Designing a minibinder against a Bradyrhizobium tetratricopeptide repeat protein

Target sequence: MEILDRILELDDDRKNQLQYRGAKAVQYFMIADTQTAEQQLGEIIGFVRQTEADERLDGYEKHLYGGLLQLLGSMKRDKSMLKESALQFHALLLEDPWPKSGRAAIQRELGDSYRYADEWNQAEMAYRQAIALGGSDLDKVHVAGCLLYSKKIDAAATEIDP

Starting binder sequence: MSELEKKRDELKKLFDEIVKNIKKRKDEDSPIYNRMLWFFENSFNNLMNAVDKLADADDDDDSDDTDKKYEILLDKLSELIEIYKKILKFLKQ

In silico complex, binder last:
């Protein structure tokens, strides 16, 4: 019974719906059916918005939902949706305990959502937090990019030249 | 080798080929591409863990529920094998 419920596409468990429908949307995107992929992503995002009024998202759901918003927002170049994604990742960082490496990854995801939304100052701050938590050289490259686009050229040169 | 293990191995081979072909294109920094690959890999790994857990548990439990679980998982793996074949064909064009 339990495995059958997980396999059925109509399972009402929000976590299973996010995982299953997210994976299906990505499969459509992989075969260049971007219209179907966008439709599928929009439907699961609508499902989350509708059910959030009755039951608050937990941390796992915030992470998945923020990722789906980032994907659809990037596909549609929808800055409002990308900022909504950033709000989910920010709330995740404030409300749930995370190990240091997990927090670094979430900070990077937050930075990505802001960067794709052209929110360069907020993106810079998120990537700097990822660096402070043991981030990578890629995080430093992202900081330099954010400074360049916000016209902080002198500061950007300092970040690139280790 | 059980039918479940045969389908698991076939799906694994297809997964590896899809990832290989996607990574040939991953030199570009693309948020869509990076998030797509993350969902694909995470979804596959979760499925493989579920298959492995069911296979291990089935050695200890020979019930009607276990047989039903096997049939459901076989059907899911068969469906995914066909989907992965379509994805791989598209990526190789």
């Amino acid at each position: 019974m339990e495995i059958l419920d997980r396999i059925l596409e109509l399972d009402d468990d929000r976590k299973n719906q996010l995982q299953y429908r997210g994976a299906k949307a990505v499969q459509y995107f992989m075969i260049a059916d971007t219209q179907t992929a966008e439709q599928q992503l929009g439907e699961i995002i609508g499902f989350v918005r509708q059910t959030e009024a009755d039951e608050r998202l937990d941390g796992y759901e915030k992470h998945l939902y923020g990722g789906l918003l980032q994907l659809l927002g990037s596909m549609k170049r929808d800055k409002s949706m990308l900022k909504e994604s950033a709000l989910q990742f920010h709330a995740l960082l404030l409300e749930d305990p995370w190990p240091k490496s997990g927090r670094a990854a979430i900070q990077r995801e937050l930075g990505d959502s802001y960067r794709y939304a052209d929110e360069w100052n907020q993106a810079e701050m998120a990537y700097r937090q990822a660096i402070a938590l043991g981030g990578s050289d890629l995080d430093k490259v992202h900081v330099a990019g954010c400074l360049l686009y916000s016209k902080k050229i002198d500061a950007a040169a300092t970040e690139i030249d280790p | 080798m059980s039918e479940l293990e045969k389908k698991r191995d076939e799906l694994k081979k297809l997964f590896d080929e899809i990832v290989k072909n996607i990574k040939k294109r991953k030199d570009e920094d693309s948020p869509i591409y990076n998030r797509m690959l993350w969902f694909f890999e995470n979804s596959f790994n979760n499925l493989m863990n579920a298959v492995d857990k069911l296979a291990d548990a089935d050695d200890d439990d020979d019930s009607d529920d276990t047989d039903k679980k096997y049939e459901i998982l076989l059907d899911k793996l068969s469906e995914l094998i066909e989907i992965y074949k379509k994805i791989l064909k598209f990526l190789k064009q």

The site on this tetratricopeptide repeat protein is mostly helical. The binder's second helix lies against a largely nonpolar patch including target V26, F29, M30, L64, L68 and L71, while its third reaches target I7, Q27 and I31. All structures and binding effects here are computed predictions, with no laboratory measurement behind them. Each mutant is built on and compared with the reference, the best design so far.

What does D29E/F39L/L80M do? Binder D29 forms a salt bridge with target R115, F39 rests on target G22, V26 and L68, and L80 grazes target Q27. The modelled interface deteriorates, and no reliable pose emerges. Leucine may underfill the ring's space, though any of the substitutions could be responsible.

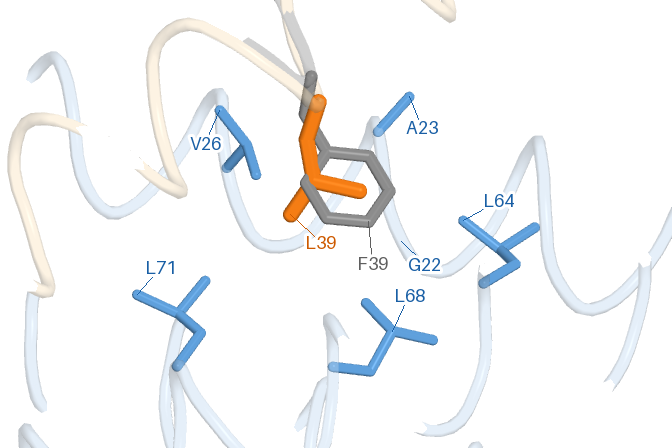
F39L beside target G22, V26, L64 and L68, with the old side chain gray, the new one orange and target residues blue. Here and below, any dashes link polar atoms that lie close in one sampled model; the description keeps to bonds found in a majority of the models.

How does R35A/F39L/Y84R fare? Besides replacing F39, it changes binder Y84, which brushes target Q27, and R35, which lies along target G67 and L71, hydrogen bonds to Q70 and pairs with E109. Predicted affinity decreases, again without a dependable pose. Alanine cannot make arginine's polar contacts, but the recurring F39L is also a suspect.

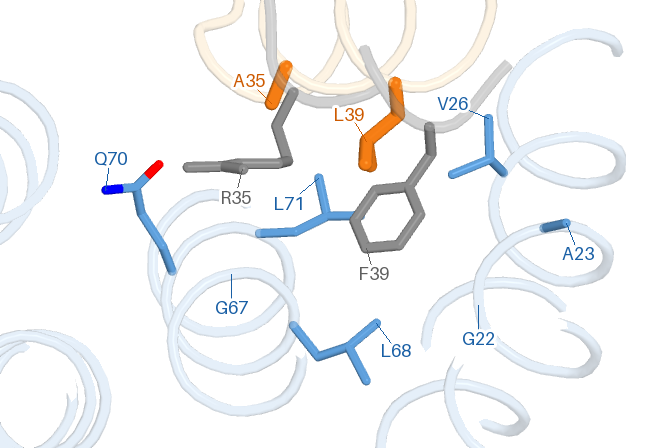
F39L and R35A, overlaid on the earlier pose, with target V26, G67, L68, Q70 and L71.

What follows from P31I/K69W/I83Y/F90M? Binder P31 touches target S74 and Y116, K69 has no steady partner, I83 skims target Q27, and F90 covers target M30, I31 and A32. Predicted affinity holds about level, and the reference stays. The new isoleucine meets target Q70, D112 and Y116 and the tyrosine meets Q27, while the methionine keeps only target I31. Gains and losses may cancel.

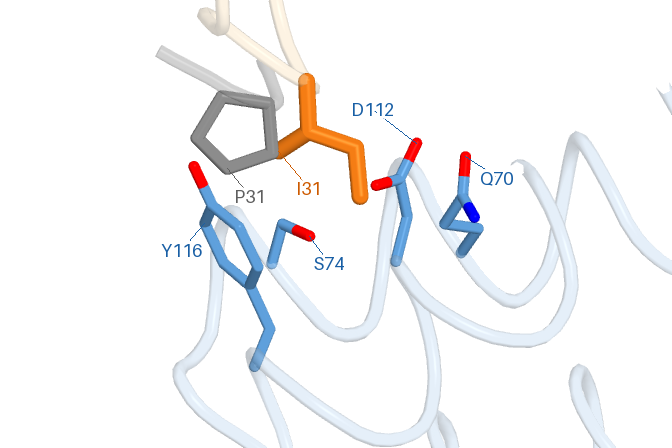
P31I with target Q70, S74, D112 and Y116.

Does I87L matter? Binder I87, in the third helix, sits against target Q27, M30 and I31. The modelled interface deteriorates, leaving the binder without a trustworthy placement. Since the two residues are isomers, the fit probably depends on isoleucine's branching close to the backbone.

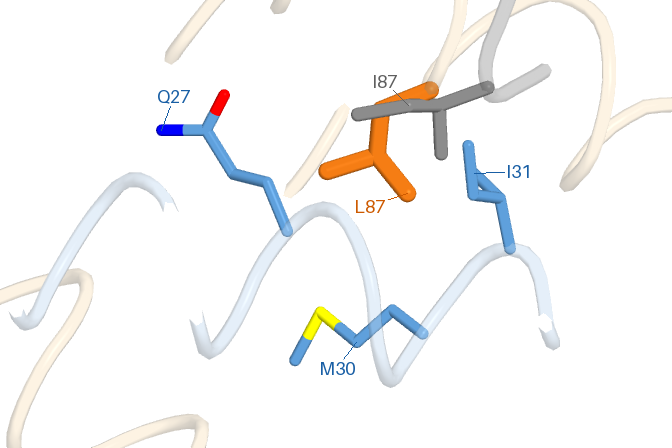
I87L with target Q27, M30 and I31.

What about K76D, which reverses the charge of a third-helix lysine that just reaches target Y20? Predicted affinity increases, and this mutant becomes the reference. The aspartate contacts target E2 and I3 and forms a salt bridge with R6, an arginine that plausibly prefers an acidic neighbour. Elsewhere, binder N46, A50 and I83 gain contacts.

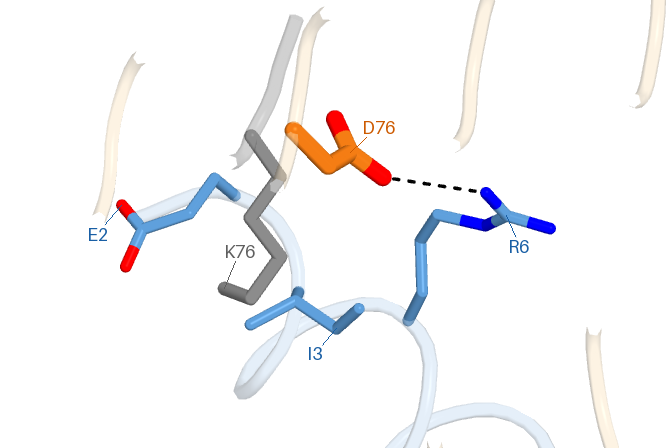
K76D with target E2, I3 and R6, the old binder overlaid on the new pose.

What comes of I83M, where the isoleucine now touches target M1? The modelled interface improves, so the substitution is kept. Methionine retains that contact and adds target I31, probably because its longer, flexible chain reaches further.

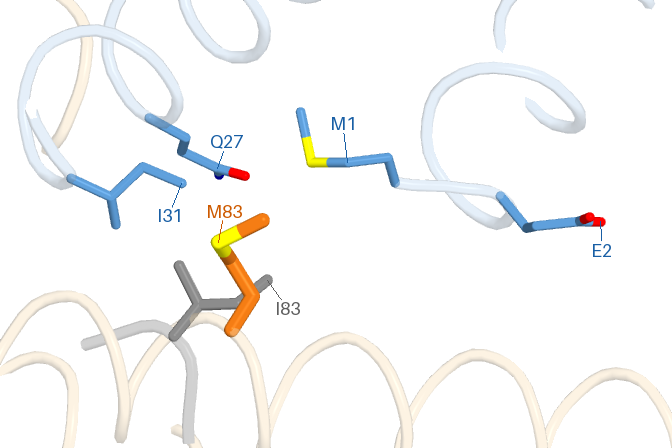
I83M with target M1, E2, Q27 and I31.

How does K53R compare, given that this second-helix lysine has no steady partner? Predicted affinity is essentially unchanged, and lysine stays. Arginine forms a salt bridge with target D11, but such a pair may gain little if water competes for both charges.

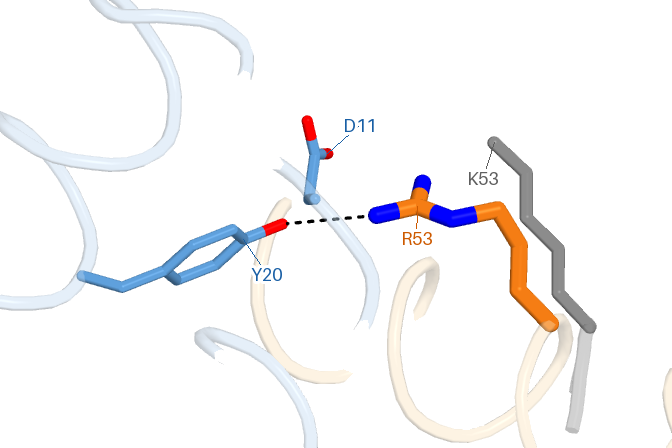
K53R with target D11 and Y20.

What happens with S43G/L73V? Binder S43 presses on target A23, and L73 grazes target I3. Predicted affinity increases sharply, giving a new reference. Both new residues touch the target only lightly, yet binder F40 gains target Q27, and binder D29 and N46 gain hydrogen bonds. Smaller residues may let the helices settle closer, though neither substitution is tested alone.

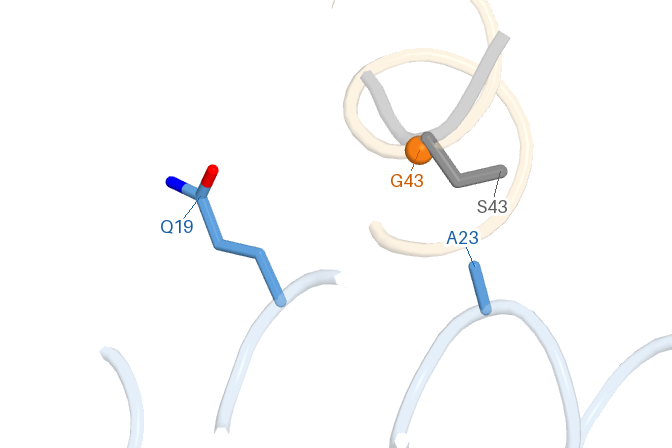
S43G with target Q19 and A23.

What is the effect of P31I/M36A/N46V/A50I, all in the second helix? Binder P31 now touches target Q70 and Y116, M36 covers target V26, F29 and M30, N46 hydrogen bonds to target Q19 and Y20, and A50 meets target I7. The modelled interface improves, and all four carry forward. Position 31 adds target D112, position 36 gives up M30, position 46 shifts to N16, and position 50 adds L10 and D11. Broader nonpolar packing may outweigh the lost hydrogen bonds, but the credit cannot be divided.

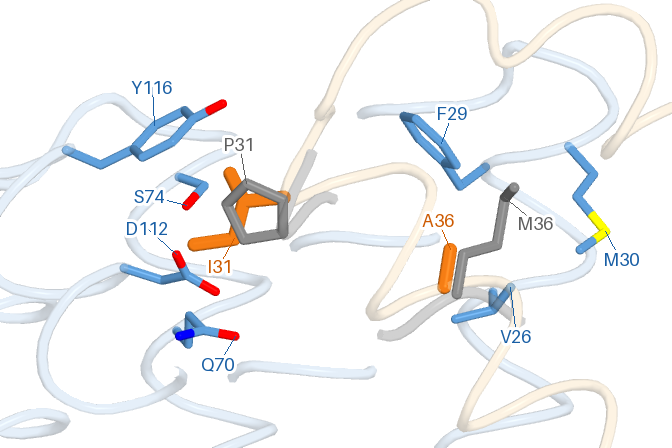
P31I and M36A with target V26, F29, M30, Q70, D112 and Y116.

Where does L47I/K53R/K68E lead? Binder L47 lies against target I7 and Y20, while K53 and K68 lack steady partners. The modelled interface is about as good as before, so nothing is adopted. Isoleucine loses target I7, glutamate brushes R6, and arginine bonds to D11 and the backbone of L10. Again that salt bridge comes without a net gain.

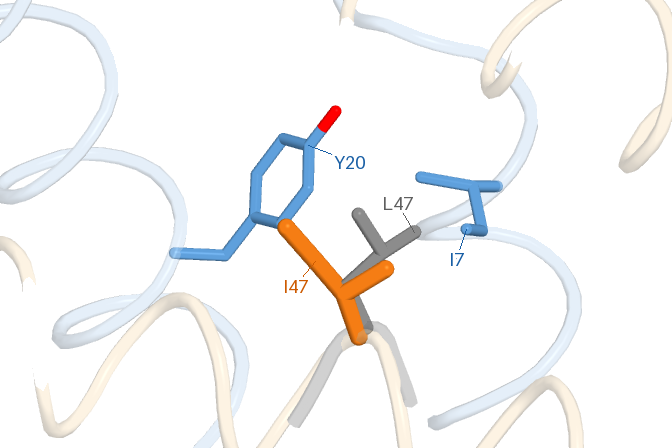
L47I with target I7 and Y20.

What does E79M do at a third-helix position with no steady target contact? Predicted affinity scarcely moves, and the reference stands. Methionine reaches target I3, perhaps too peripheral a contact to matter.

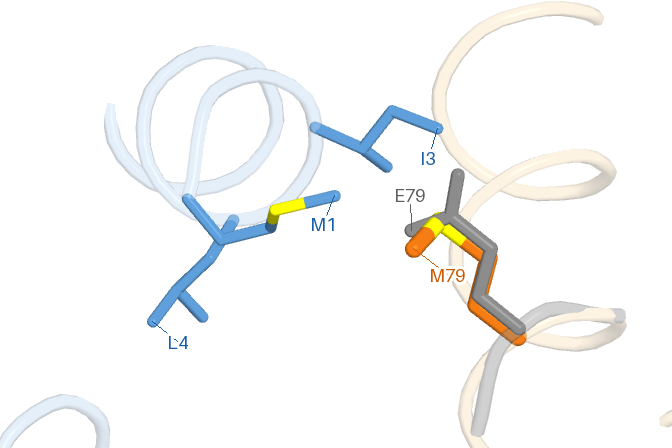
E79M with target M1, I3 and L4.

How does R25I/N42K/L80N turn out? Binder R25 has no steady partner, N42 touches target Q19, and L80 skims target Y20 and Q27. Predicted affinity increases, and this mutant takes over as the reference. Lysine keeps target Q19, adds L64 and hydrogen bonds to Y60; asparagine hydrogen bonds to target Y20 and Q27; isoleucine makes no lasting contact. Matching the target's polar groups is a likely explanation, though the effects are not separated.

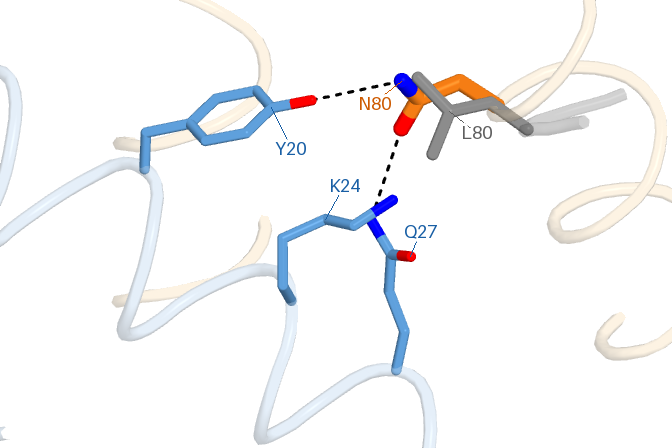
L80N with target Y20, K24 and Q27.

What results from I32R/L37Y/G43L/K69Y? Binder I32 nestles against target F29, S74 and M75, L37 grazes target M30, G43 sits lightly by target Q19, Y20 and A23, and K69 touches target L10. The modelled interface deteriorates severely. Arginine finds new partners, including the backbone of target S74, but loses M75. Leucine presses on target A23, and neither tyrosine holds a contact. A charge against nonpolar residues and added bulk at position 43 are both plausible causes.

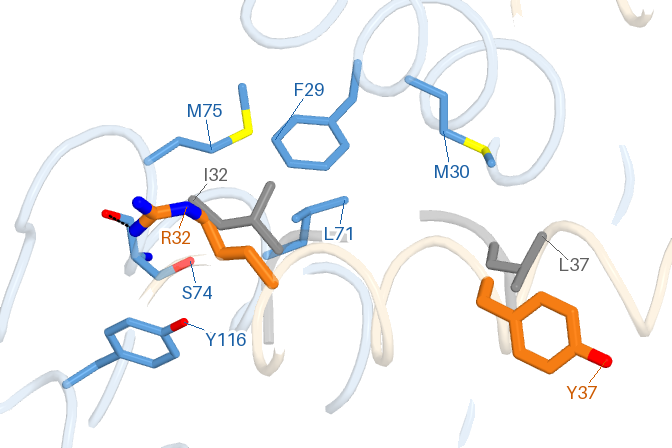
I32R and L37Y with target F29, M30, L71, S74, M75 and Y116.

And I18M/F39T/I72W/M83I? Binder I18 has no steady partner, F39 spans target G22, V26, G67 and L68, I72 meets target R6, I7 and L10, and M83 meets target Q27, Y28 and I31. Predicted affinity decreases steeply. Threonine loses target G67 and L68, tryptophan trades I7 for E9, isoleucine keeps only Q27, and methionine stays unengaged. Thinner nonpolar packing is the likely cost. Every mutant lacking F39 fares worse, although each carries other substitutions.

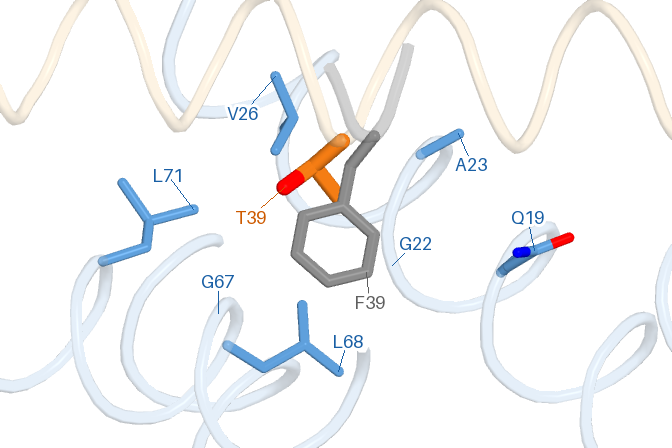
F39T with target G22, V26, G67, L68 and L71.

Does K68Q make a difference, when this binder lysine only brushes target R6? Predicted affinity stays much the same, and the reference is retained. Glutamine has no steady contact, suggesting that this position contributes little.

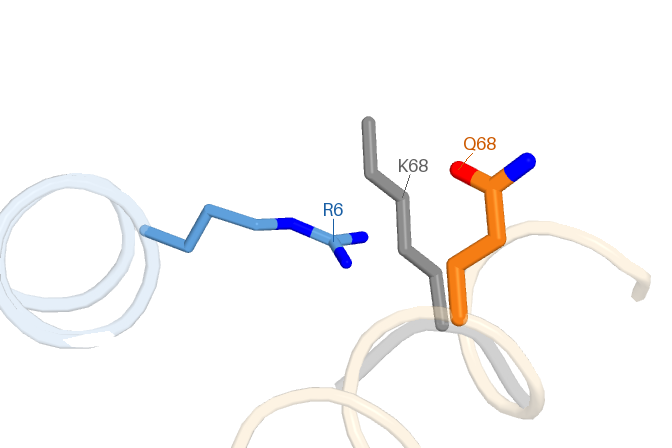
K68Q with target R6.

The best design is therefore the reference reached with R25I/N42K/L80N, which also carries K76D, I83M, S43G/L73V and P31I/M36A/N46V/A50I. Its modelled interface is confident and far better than the starting one.

Final binder sequence: MSELEKKRDELKKLFDEIVKNIKKIKDEDSIIYNRALWFFEKGFNVLMNIVDKLADADDDDDSDDTDKKYEIVLDDLSENIEMYKKILKFLKQ

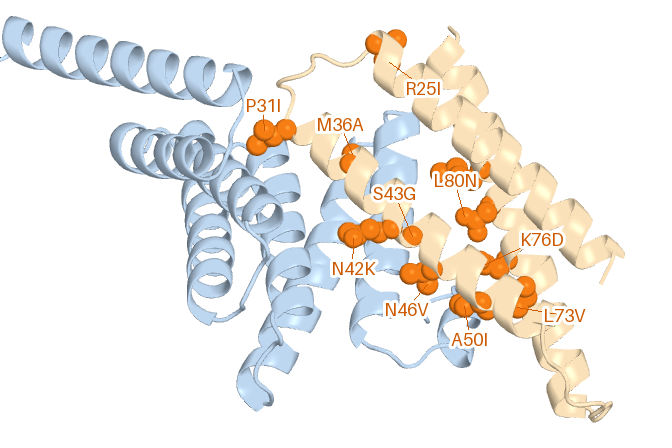
The final complex, with the target pale blue, the binder pale orange and side chains that differ from the start as orange spheres.

The predictions favor a nonpolar core on the binder: isoleucine at 32 against target F29 and M75, phenylalanine at 39 over target G22, V26 and L68, methionine at 83 and isoleucine at 87 against target Q27 and I31, and isoleucines at 50 and 72 by target I7. Small residues at 36 and 43 accompany gains. Single substitutions directly support the choices at 76, 83 and 87; the rest are inferred from contacts and combined changes.

Around that core, the favored design pairs binder D29 with target R115, R35 with target Q70 and E109, K42 with target Y60, and N80 with target Y20 and Q27. Aspartate is preferred to lysine at 76, although in the final model it bonds to target Y20 instead of R6 and sits near the like-charged D5. The predictions discourage leucine at 87 and, less certainly, smaller side chains at 39, charge at 32 and bulk at 43. The substitutions tried at 53, 68 and 79 offer no clear predicted gain.